# Minibinder variants against an Endozoicomonas sensory transduction regulator

The target is a sensory transduction regulator from Endozoicomonas.

Target sequence: MHELLIPDVAQIEAWLRQAGYEFWMCDKCDGLHISALQQLDGILDSRLFIEPYGILFSTEMDLKLSSVMKLNAELGRFNASLPTMKLFMEIMDNGGALLVSSDALITTKGVTYDQFYDFLDMTVEAKKWLLNECHELQVIFQGETGPTAHQSEVTPSLH

Starting binder sequence: NSKKEELFEFLQSFSPDLILKITVAFLKKGSRMTEDDVEVMFIVIEFFLRQYKDSPVLVDRLMDLIRKYSPEVYEVAQEILAKVRQ

In silico complex, binder last:
Amino acid sequence: MHELLIPDVAQIEAWLRQAGYEFWMCDKCDGLHISALQQLDGILDSRLFIEPYGILFSTEMDLKLSSVMKLNAELGRFNASLPTMKLFMEIMDNGGALLVSSDALITTKGVTYDQFYDFLDMTVEAKKWLLNECHELQVIFQGETGPTAHQSEVTPSLH
Amino acid sequence: NSKKEELFEFLQSFSPDLILKITVAFLKKGSRMTEDDVEVMFIVIEFFLRQYKDSPVLVDRLMDLIRKYSPEVYEVAQEILAKVRQ
Repeated sequence: MHELLIPDVAQIEAWLRQAGYEFWMCDKCDGLHISALQQLDGILDSRLFIEPYGILFSTEMDLKLSSVMKLNAELGRFNASLPTMKLFMEIMDNGGALLVSSDALITTKGVTYDQFYDFLDMTVEAKKWLLNECHELQVIFQGETGPTAHQSEVTPSLH
Repeated sequence: NSKKEELFEFLQSFSPDLILKITVAFLKKGSRMTEDDVEVMFIVIEFFLRQYKDSPVLVDRLMDLIRKYSPEVYEVAQEILAKVRQ
């Protein structure tokens, strides 16, 4: 029996269980949330998306807006250190800023579990390294002491 | 001071559109801005005004955006512009 598969959602879920990675899906969102990253301080979102071309692993880090210039100066070094990952910043309409790290596994000709595992595990470790670097640079949004810094907010005014 | 000089150096590689977007992001934070946010916002505004002081189109874009979000920031930005043009 051939182990090369074009995986669907059910196969990816089975492979995540085999790899020992906790995940969840919510009823109203796309993708599989990866607990190993999603639970870390500074990570807003970390999901696997099943796309026509394969699997996209996208992770969003919450940035201090005041530090985006400093982070931008480091992007060249980070991209050089992480050759398979795309890094970019996004300035949000709500006054926030994100660092997005994105990596993809092409599956159109099939992949094995071992290829999926290598992609998953190596990408998780690379994203953890990146998060630690960002914490050391003090560019990660710390949030204020309160219920949540990421709730829906009314449009603030300077007064 | 070294913080302002350092940020000016980082901003040299930014397009005027990106600097405008960052300025608007600060203004949209509004009362959620920390003291550091406000300091950095004004450094960004000053860089833009120094860099583009001779472009009425770009100066008007920045000043119109600031006025839209905050009359208080607009007054300070006008003082900065006046000093930059001397």

All structures and binding effects described here are computed predictions, not experimental measurements.

## The helices facing target Ser66, Val68 and Met69

Round 1 makes I22M in the starting design, and predicted affinity falls sharply. Ile22, on binder helix 2, rests against target Val68 and Ile91, whereas the methionine variant cannot be placed reliably on the target. Both residues are hydrophobic, which suggests that isoleucine's compact, branched shape matters.

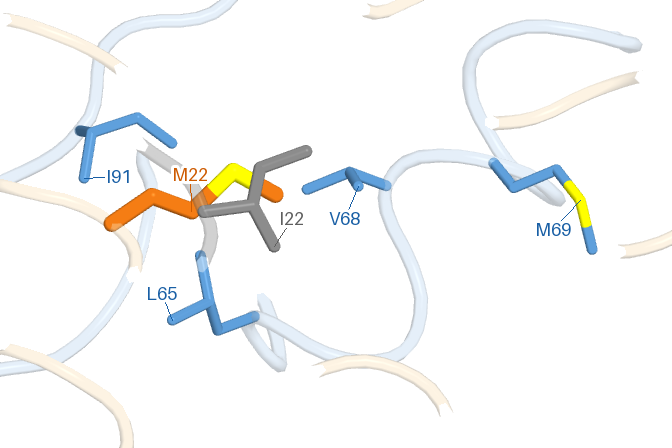
I22M, with the old side chain in gray, the new one in orange, and target Leu65, Val68, Met69 and Ile91 in blue. These views use one predicted model apiece and draw its polar contacts as dashes; the text follows the consensus of the predictions, so the two can differ.

With D37L in round 2, predicted affinity also falls steeply. Asp37 on binder helix 3 only grazes target Ser66, yet leucine leaves the binding mode uncertain. So faint a contact does not explain the loss.

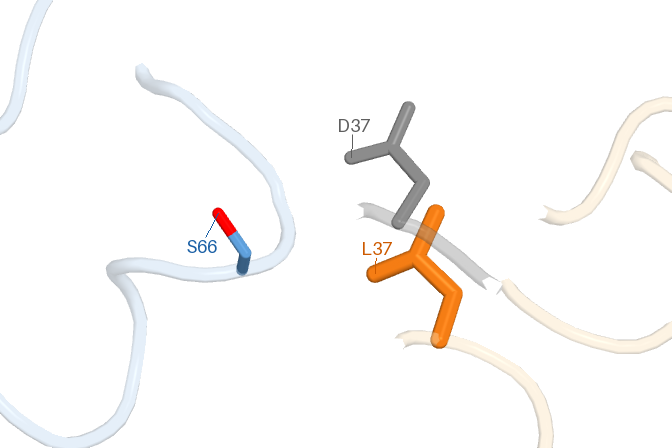
D37L beside target Ser66.

Round 3 tries I22F and brings a large fall in predicted affinity. No dependable model emerges with the ring replacing isoleucine against target Val68 and Ile91. Like methionine, phenylalanine reaches farther and lacks a branch near the backbone, so it probably fits this patch poorly.

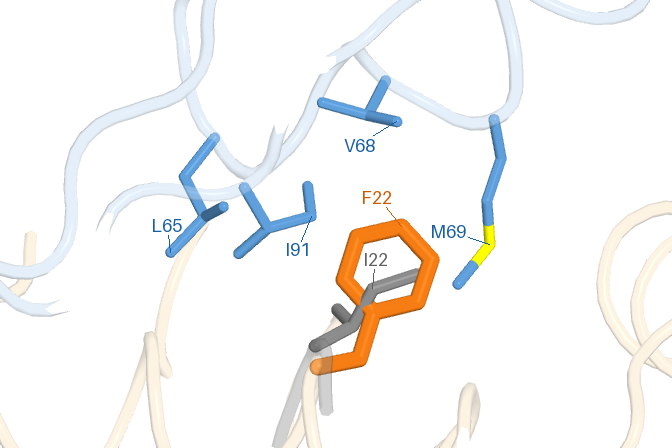
I22F among target Leu65, Val68, Met69 and Ile91.

In round 4, L11F makes predicted affinity fall far below that of the running best. Leu11 on binder helix 1 lies against target Met69, and the variant has no well-defined placement. A rigid ring may be too bulky where several binder side chains share one methionine.

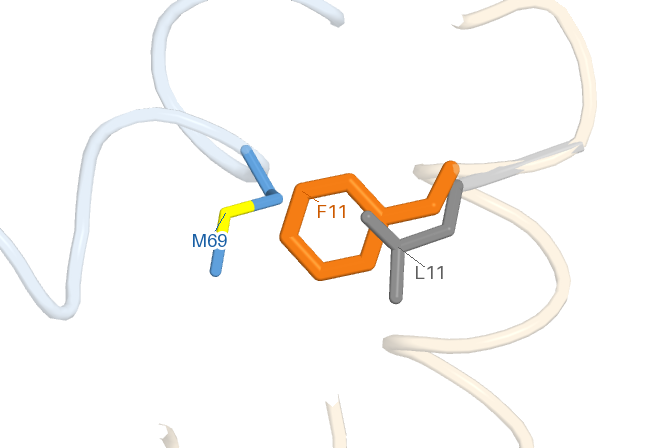
L11F near target Met69, with the variant laid onto the earlier design's pose.

Round 5 combines K28R+K29Q+R32T, and predicted affinity falls. On binder helix 2, Lys28 hydrogen-bonds to the backbone of target Asp93 and Lys29 leans on target Gly95, while Arg32 in the following loop bonds to the backbone of target Asn94. Threonine may be too short to do the same, but the variant's geometry is uncertain and no single mutation can be blamed. The starting design remains the running best.

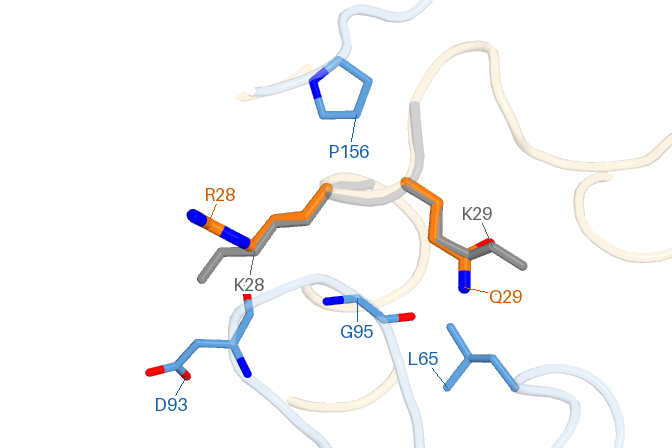
K29Q and K28R superposed on the earlier design's pose, with target Leu65, Asp93, Gly95 and Pro156.

## Around target Met69 and the neighboring hydrophobic patch

Round 6 introduces F10L, and predicted affinity rises sharply. Phe10 on binder helix 1 spreads across target Met69, Lys70 and Ala73, while leucine touches only Met69. The smaller side chain may let the helix settle more comfortably, although the contacts alone do not establish why less coverage helps. F10L is carried forward.

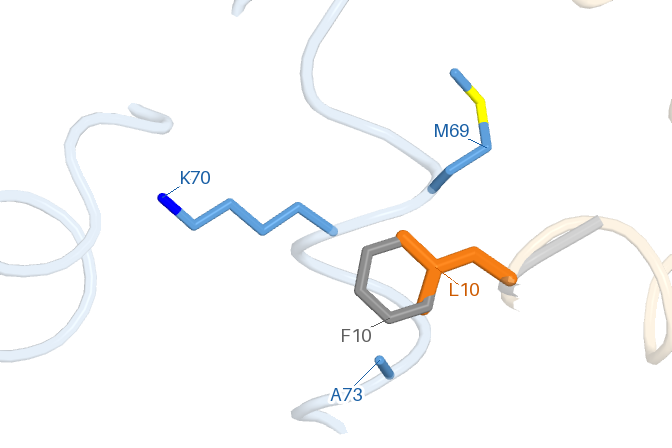
F10L facing target Met69, Lys70 and Ala73.

V44M, in round 7, leaves predicted affinity essentially unchanged. Val44 on binder helix 3 scarcely reaches target Met69. Methionine makes fuller contact, and binder Ile22 also picks up target Leu65. The added packing may be offset by the cost of ordering a flexible side chain, and the running best keeps valine.

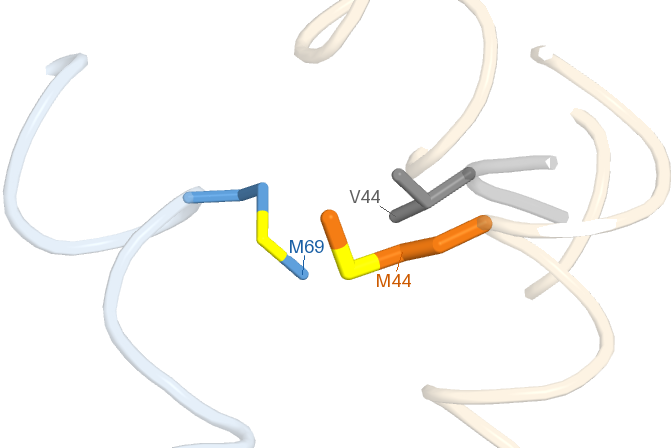
V44M next to target Met69.

Round 8 tests L7E+I22K+A25L, and predicted affinity falls a long way. In the running best, binder Leu7 meets target Met69, Ile22 meets target Val68 and Ile91, and Ala25 sits against target Leu65 and Gly95. The variant gives no trustworthy complex. Charges on hydrophobic surfaces and extra bulk at position 25 are plausible causes that this round cannot separate.

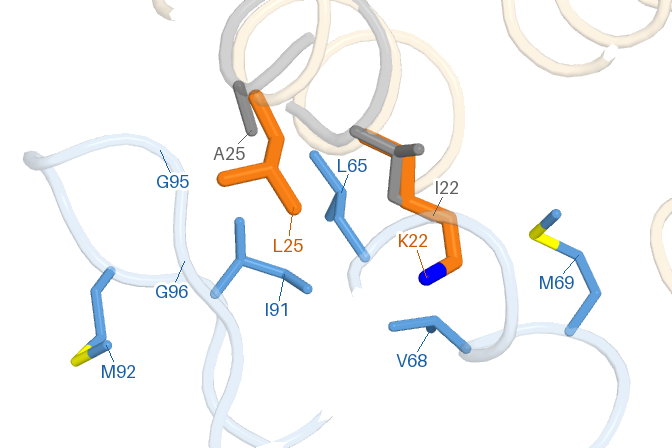
A25L and I22K overlaid on the earlier design's pose, near target Leu65, Val68, Ile91 and Gly95.

For L11V+F14L+K28R in round 9, predicted affinity falls. Binder Val11 still touches target Met69, and Leu14, in the loop after helix 1, retains target Met69 and Asn72. Binder Arg28 keeps the backbone hydrogen bond to target Asp93 and also lies against that residue.

Elsewhere, binder Leu10 gains target Lys70, binder Ser13 hydrogen-bonds to target Asn72, and target Met69 exchanges binder Leu7 for Val44. The smaller residues at 11 and 14 may fill the space less well despite these new contacts, but neither is tested alone. None of the mutations is kept.

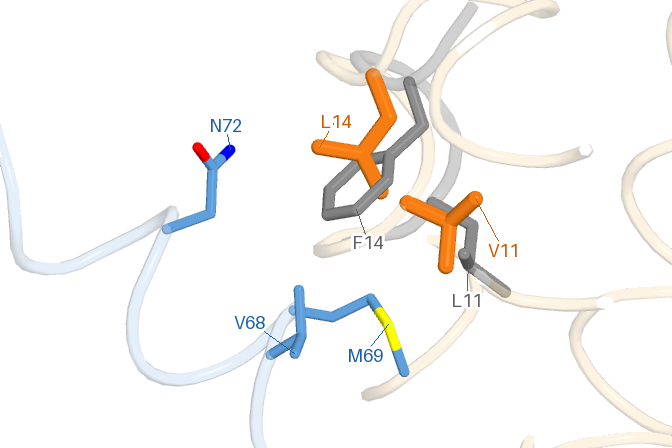
F14L and L11V with target Val68, Met69 and Asn72.

## Helices 2 and 3 around target Leu65, Ser66 and Ile91

Round 10 makes V40H, and predicted affinity falls heavily. Val40 on binder helix 3 sits against target Ser66, as does the histidine. Since the contact survives, the likelier problem is fitting a larger, more polar group into a space that suits valine.

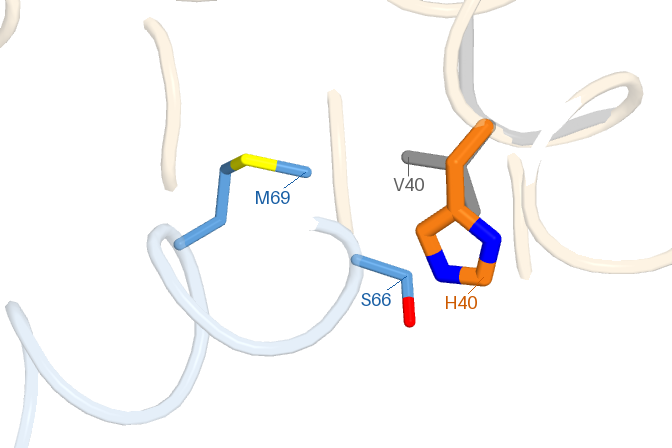
V40H near target Ser66 and Met69, with the old binder laid onto the new pose.

With L18M in round 11, predicted affinity rises. Leu18 on binder helix 2 just brushes target Ile91, and methionine makes no consistent contact with the target. Binder Ile22 also loses its contact with Ile91 in this model. The contacts do not explain the gain, which might come from packing within the binder. L18M joins F10L in the running best.

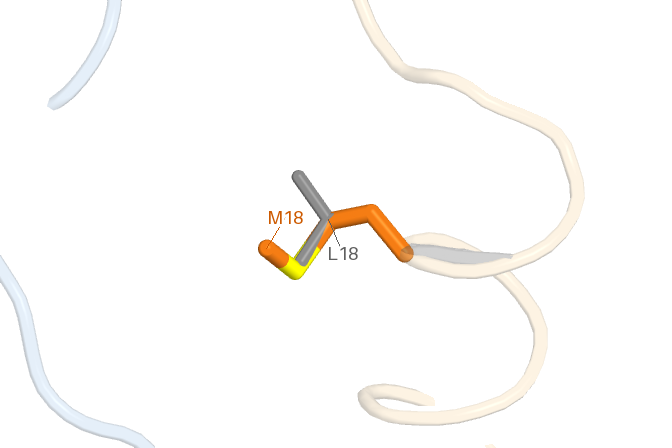
L18M, with the old binder laid onto the new pose and no target residue close enough to draw.

A25V follows in round 12, and predicted affinity falls sharply. The methyl group of Ala25 on binder helix 2 tucks against target Leu65 and Gly95, and with valine the complex is no longer modelled convincingly. Glycine allows a very close approach to the target backbone, so there is probably no room for a branched side chain.

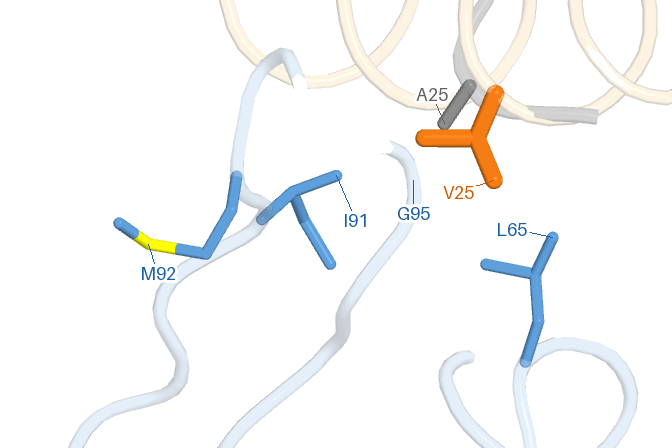
A25V among target Leu65, Ile91, Met92 and Gly95.

Round 13 brings V24R+D36E+F47Y and a rise in predicted affinity. Asp36 on binder helix 3 hydrogen-bonds to target Ser66. Glutamate, one methylene longer, keeps that bond and also nestles against the serine. Binder positions 24, on helix 2, and 47, on helix 3, have no persistent target contact before or after. D36E offers the most visible explanation, but the others could act through surface charge or the fold. All three are carried forward.

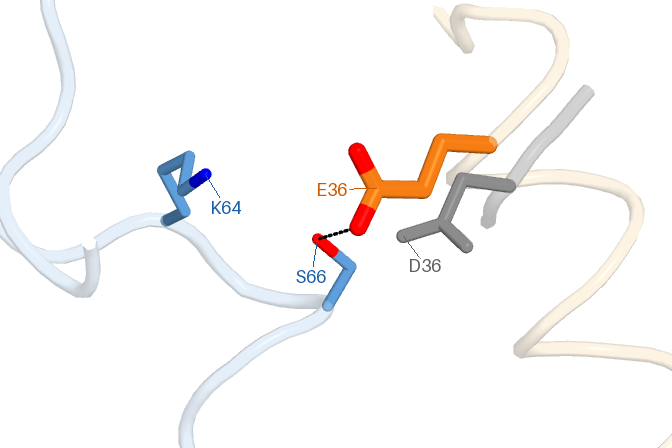
D36E beside target Lys64 and Ser66.

In round 14, K21I+A25T+F26Y causes a steep fall in predicted affinity. Along binder helix 2, Lys21 normally lies on target Ile91, Ala25 on target Leu65 and Gly95, and Phe26 on target Leu65 and Ser66. The variant's placement is too uncertain to assign contacts. Threonine branches as valine does, so crowding at 25 would fit round 12, though the shorter Ile21 or the tyrosine hydroxyl may contribute.

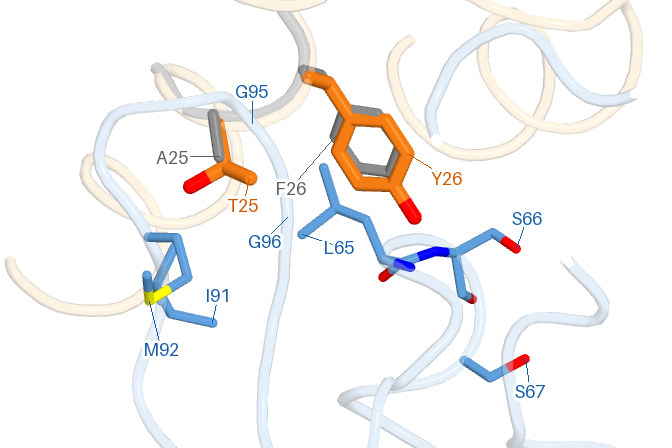
A25T and F26Y superposed on the earlier design's pose, near target Leu65, Ser66, Ile91 and Gly95.

Round 15 tries V40Q, and predicted affinity falls far below that of the running best. Glutamine preserves valine's contact with target Ser66, but binder Phe26 and Glu36 both lose theirs, including the glutamate's hydrogen bond. A new contact between binder Phe14 and target Val68 does not compensate. Together with histidine, this suggests that larger polar residues fit badly at position 40.

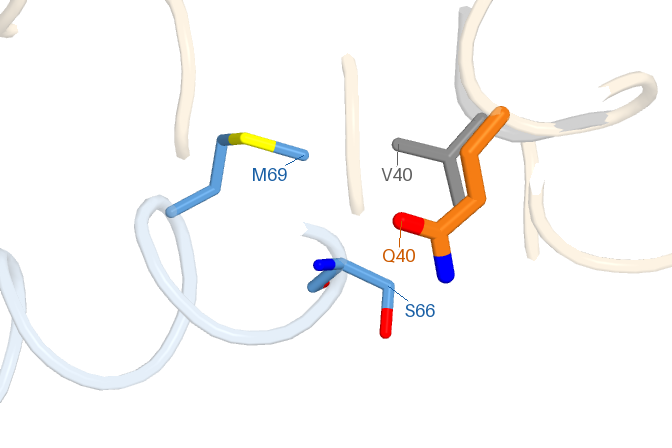
V40Q with target Ser66 and Met69.

## The flanks near target Gly95, Met69 and Asn72

After K29L in round 16, predicted affinity stays about level. Leucine on binder helix 2 meets target Gly95 as lysine does, while binder Glu36 loses its hydrogen bond to target Ser66. The Gly95 contact seems to depend on hydrocarbon surface more than on charge. The running best retains Lys29.

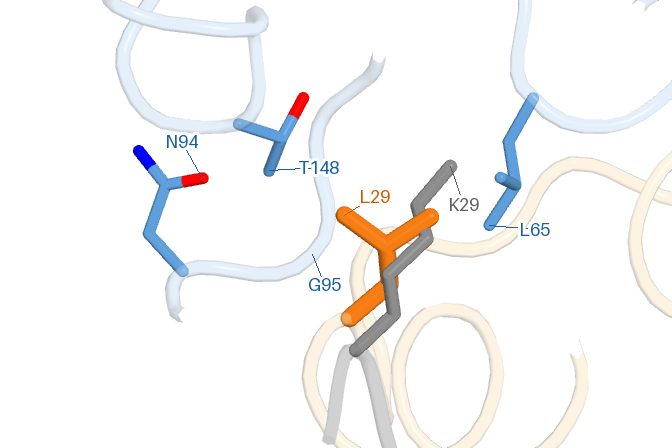
K29L near target Leu65, Asn94, Gly95 and Thr148.

Round 17 makes L7F, with little change in predicted affinity. Both residues reach target Met69 from binder helix 1, so this position appears to have more room for a ring than position 11. The extra size brings no evident benefit, and Leu7 stays.

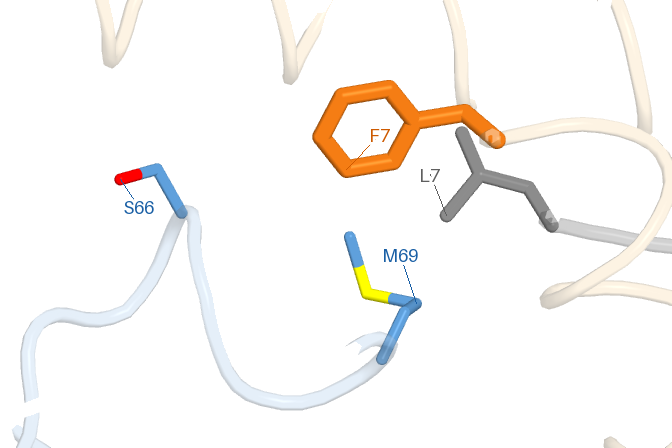
L7F beside target Ser66 and Met69.

With F14R in round 18, predicted affinity falls steeply. The ring of binder Phe14 extends from its loop over target Met69 and Asn72, whereas the arginine variant finds no reliable binding mode. A flexible, charged side chain is probably a poor cover for the nonpolar methionine.

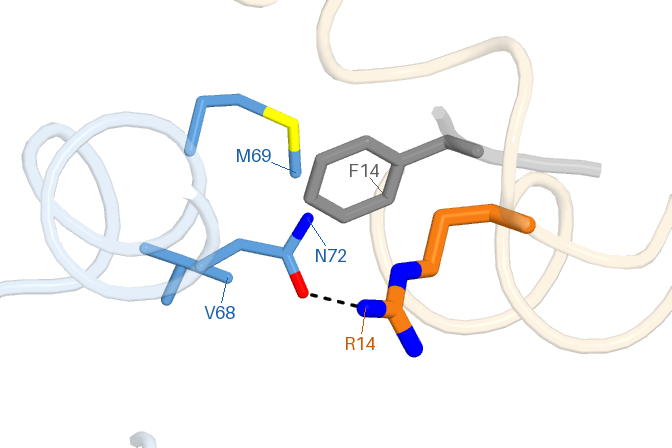
F14R facing target Val68, Met69 and Asn72.

## The whole interface

The best design overall comes from round 13 and carries F10L+L18M+V24R+D36E+F47Y. Its predicted affinity is far above that of the start, and its interface is modelled with confidence. That model includes binder Ile22 against target Ile91, the contact absent in round 11, and a hydrogen bond between binder Ser13 and target Asn72.

Final binder sequence: NSKKEELFELLQSFSPDMILKITRAFLKKGSRMTEEDVEVMFIVIEYFLRQYKDSPVLVDRLMDLIRKYSPEVYEVAQEILAKVRQ

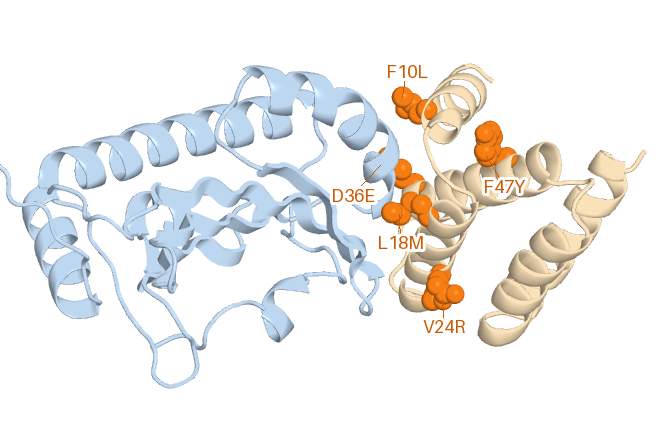
The final complex, with the target in pale blue, the binder in pale orange, and side chains that differ from the start as orange spheres.

The predictions favor a hydrophobic collar around target Met69, formed by binder Leu7, Leu10, Leu11 and Phe14. Leucine is preferred to phenylalanine at 10 and 11, either serves at 7, and arginine is best avoided at 14.

Against target Leu65, Val68, Ile91 and Gly95, they favor a closely fitted helix 2, with isoleucine at 22 and a small alanine at 25, flanked by Lys21 and Phe26. Longer residues at 22 and branching at 25 are costly even when hydrophobic.

Around target Ser66, the favored binder keeps a compact valine at 40, avoids leucine in place of Asp37, and offers an acidic hydrogen-bond partner at 36. Long donors, Lys28 and Arg32, reach the backbone of target Asp93 and Asn94, though their individual importance is untested. Met18 is favored without a steady contact of its own. Throughout, predicted affinity appears to depend more on how well each side chain fits than on how much of the target it touches.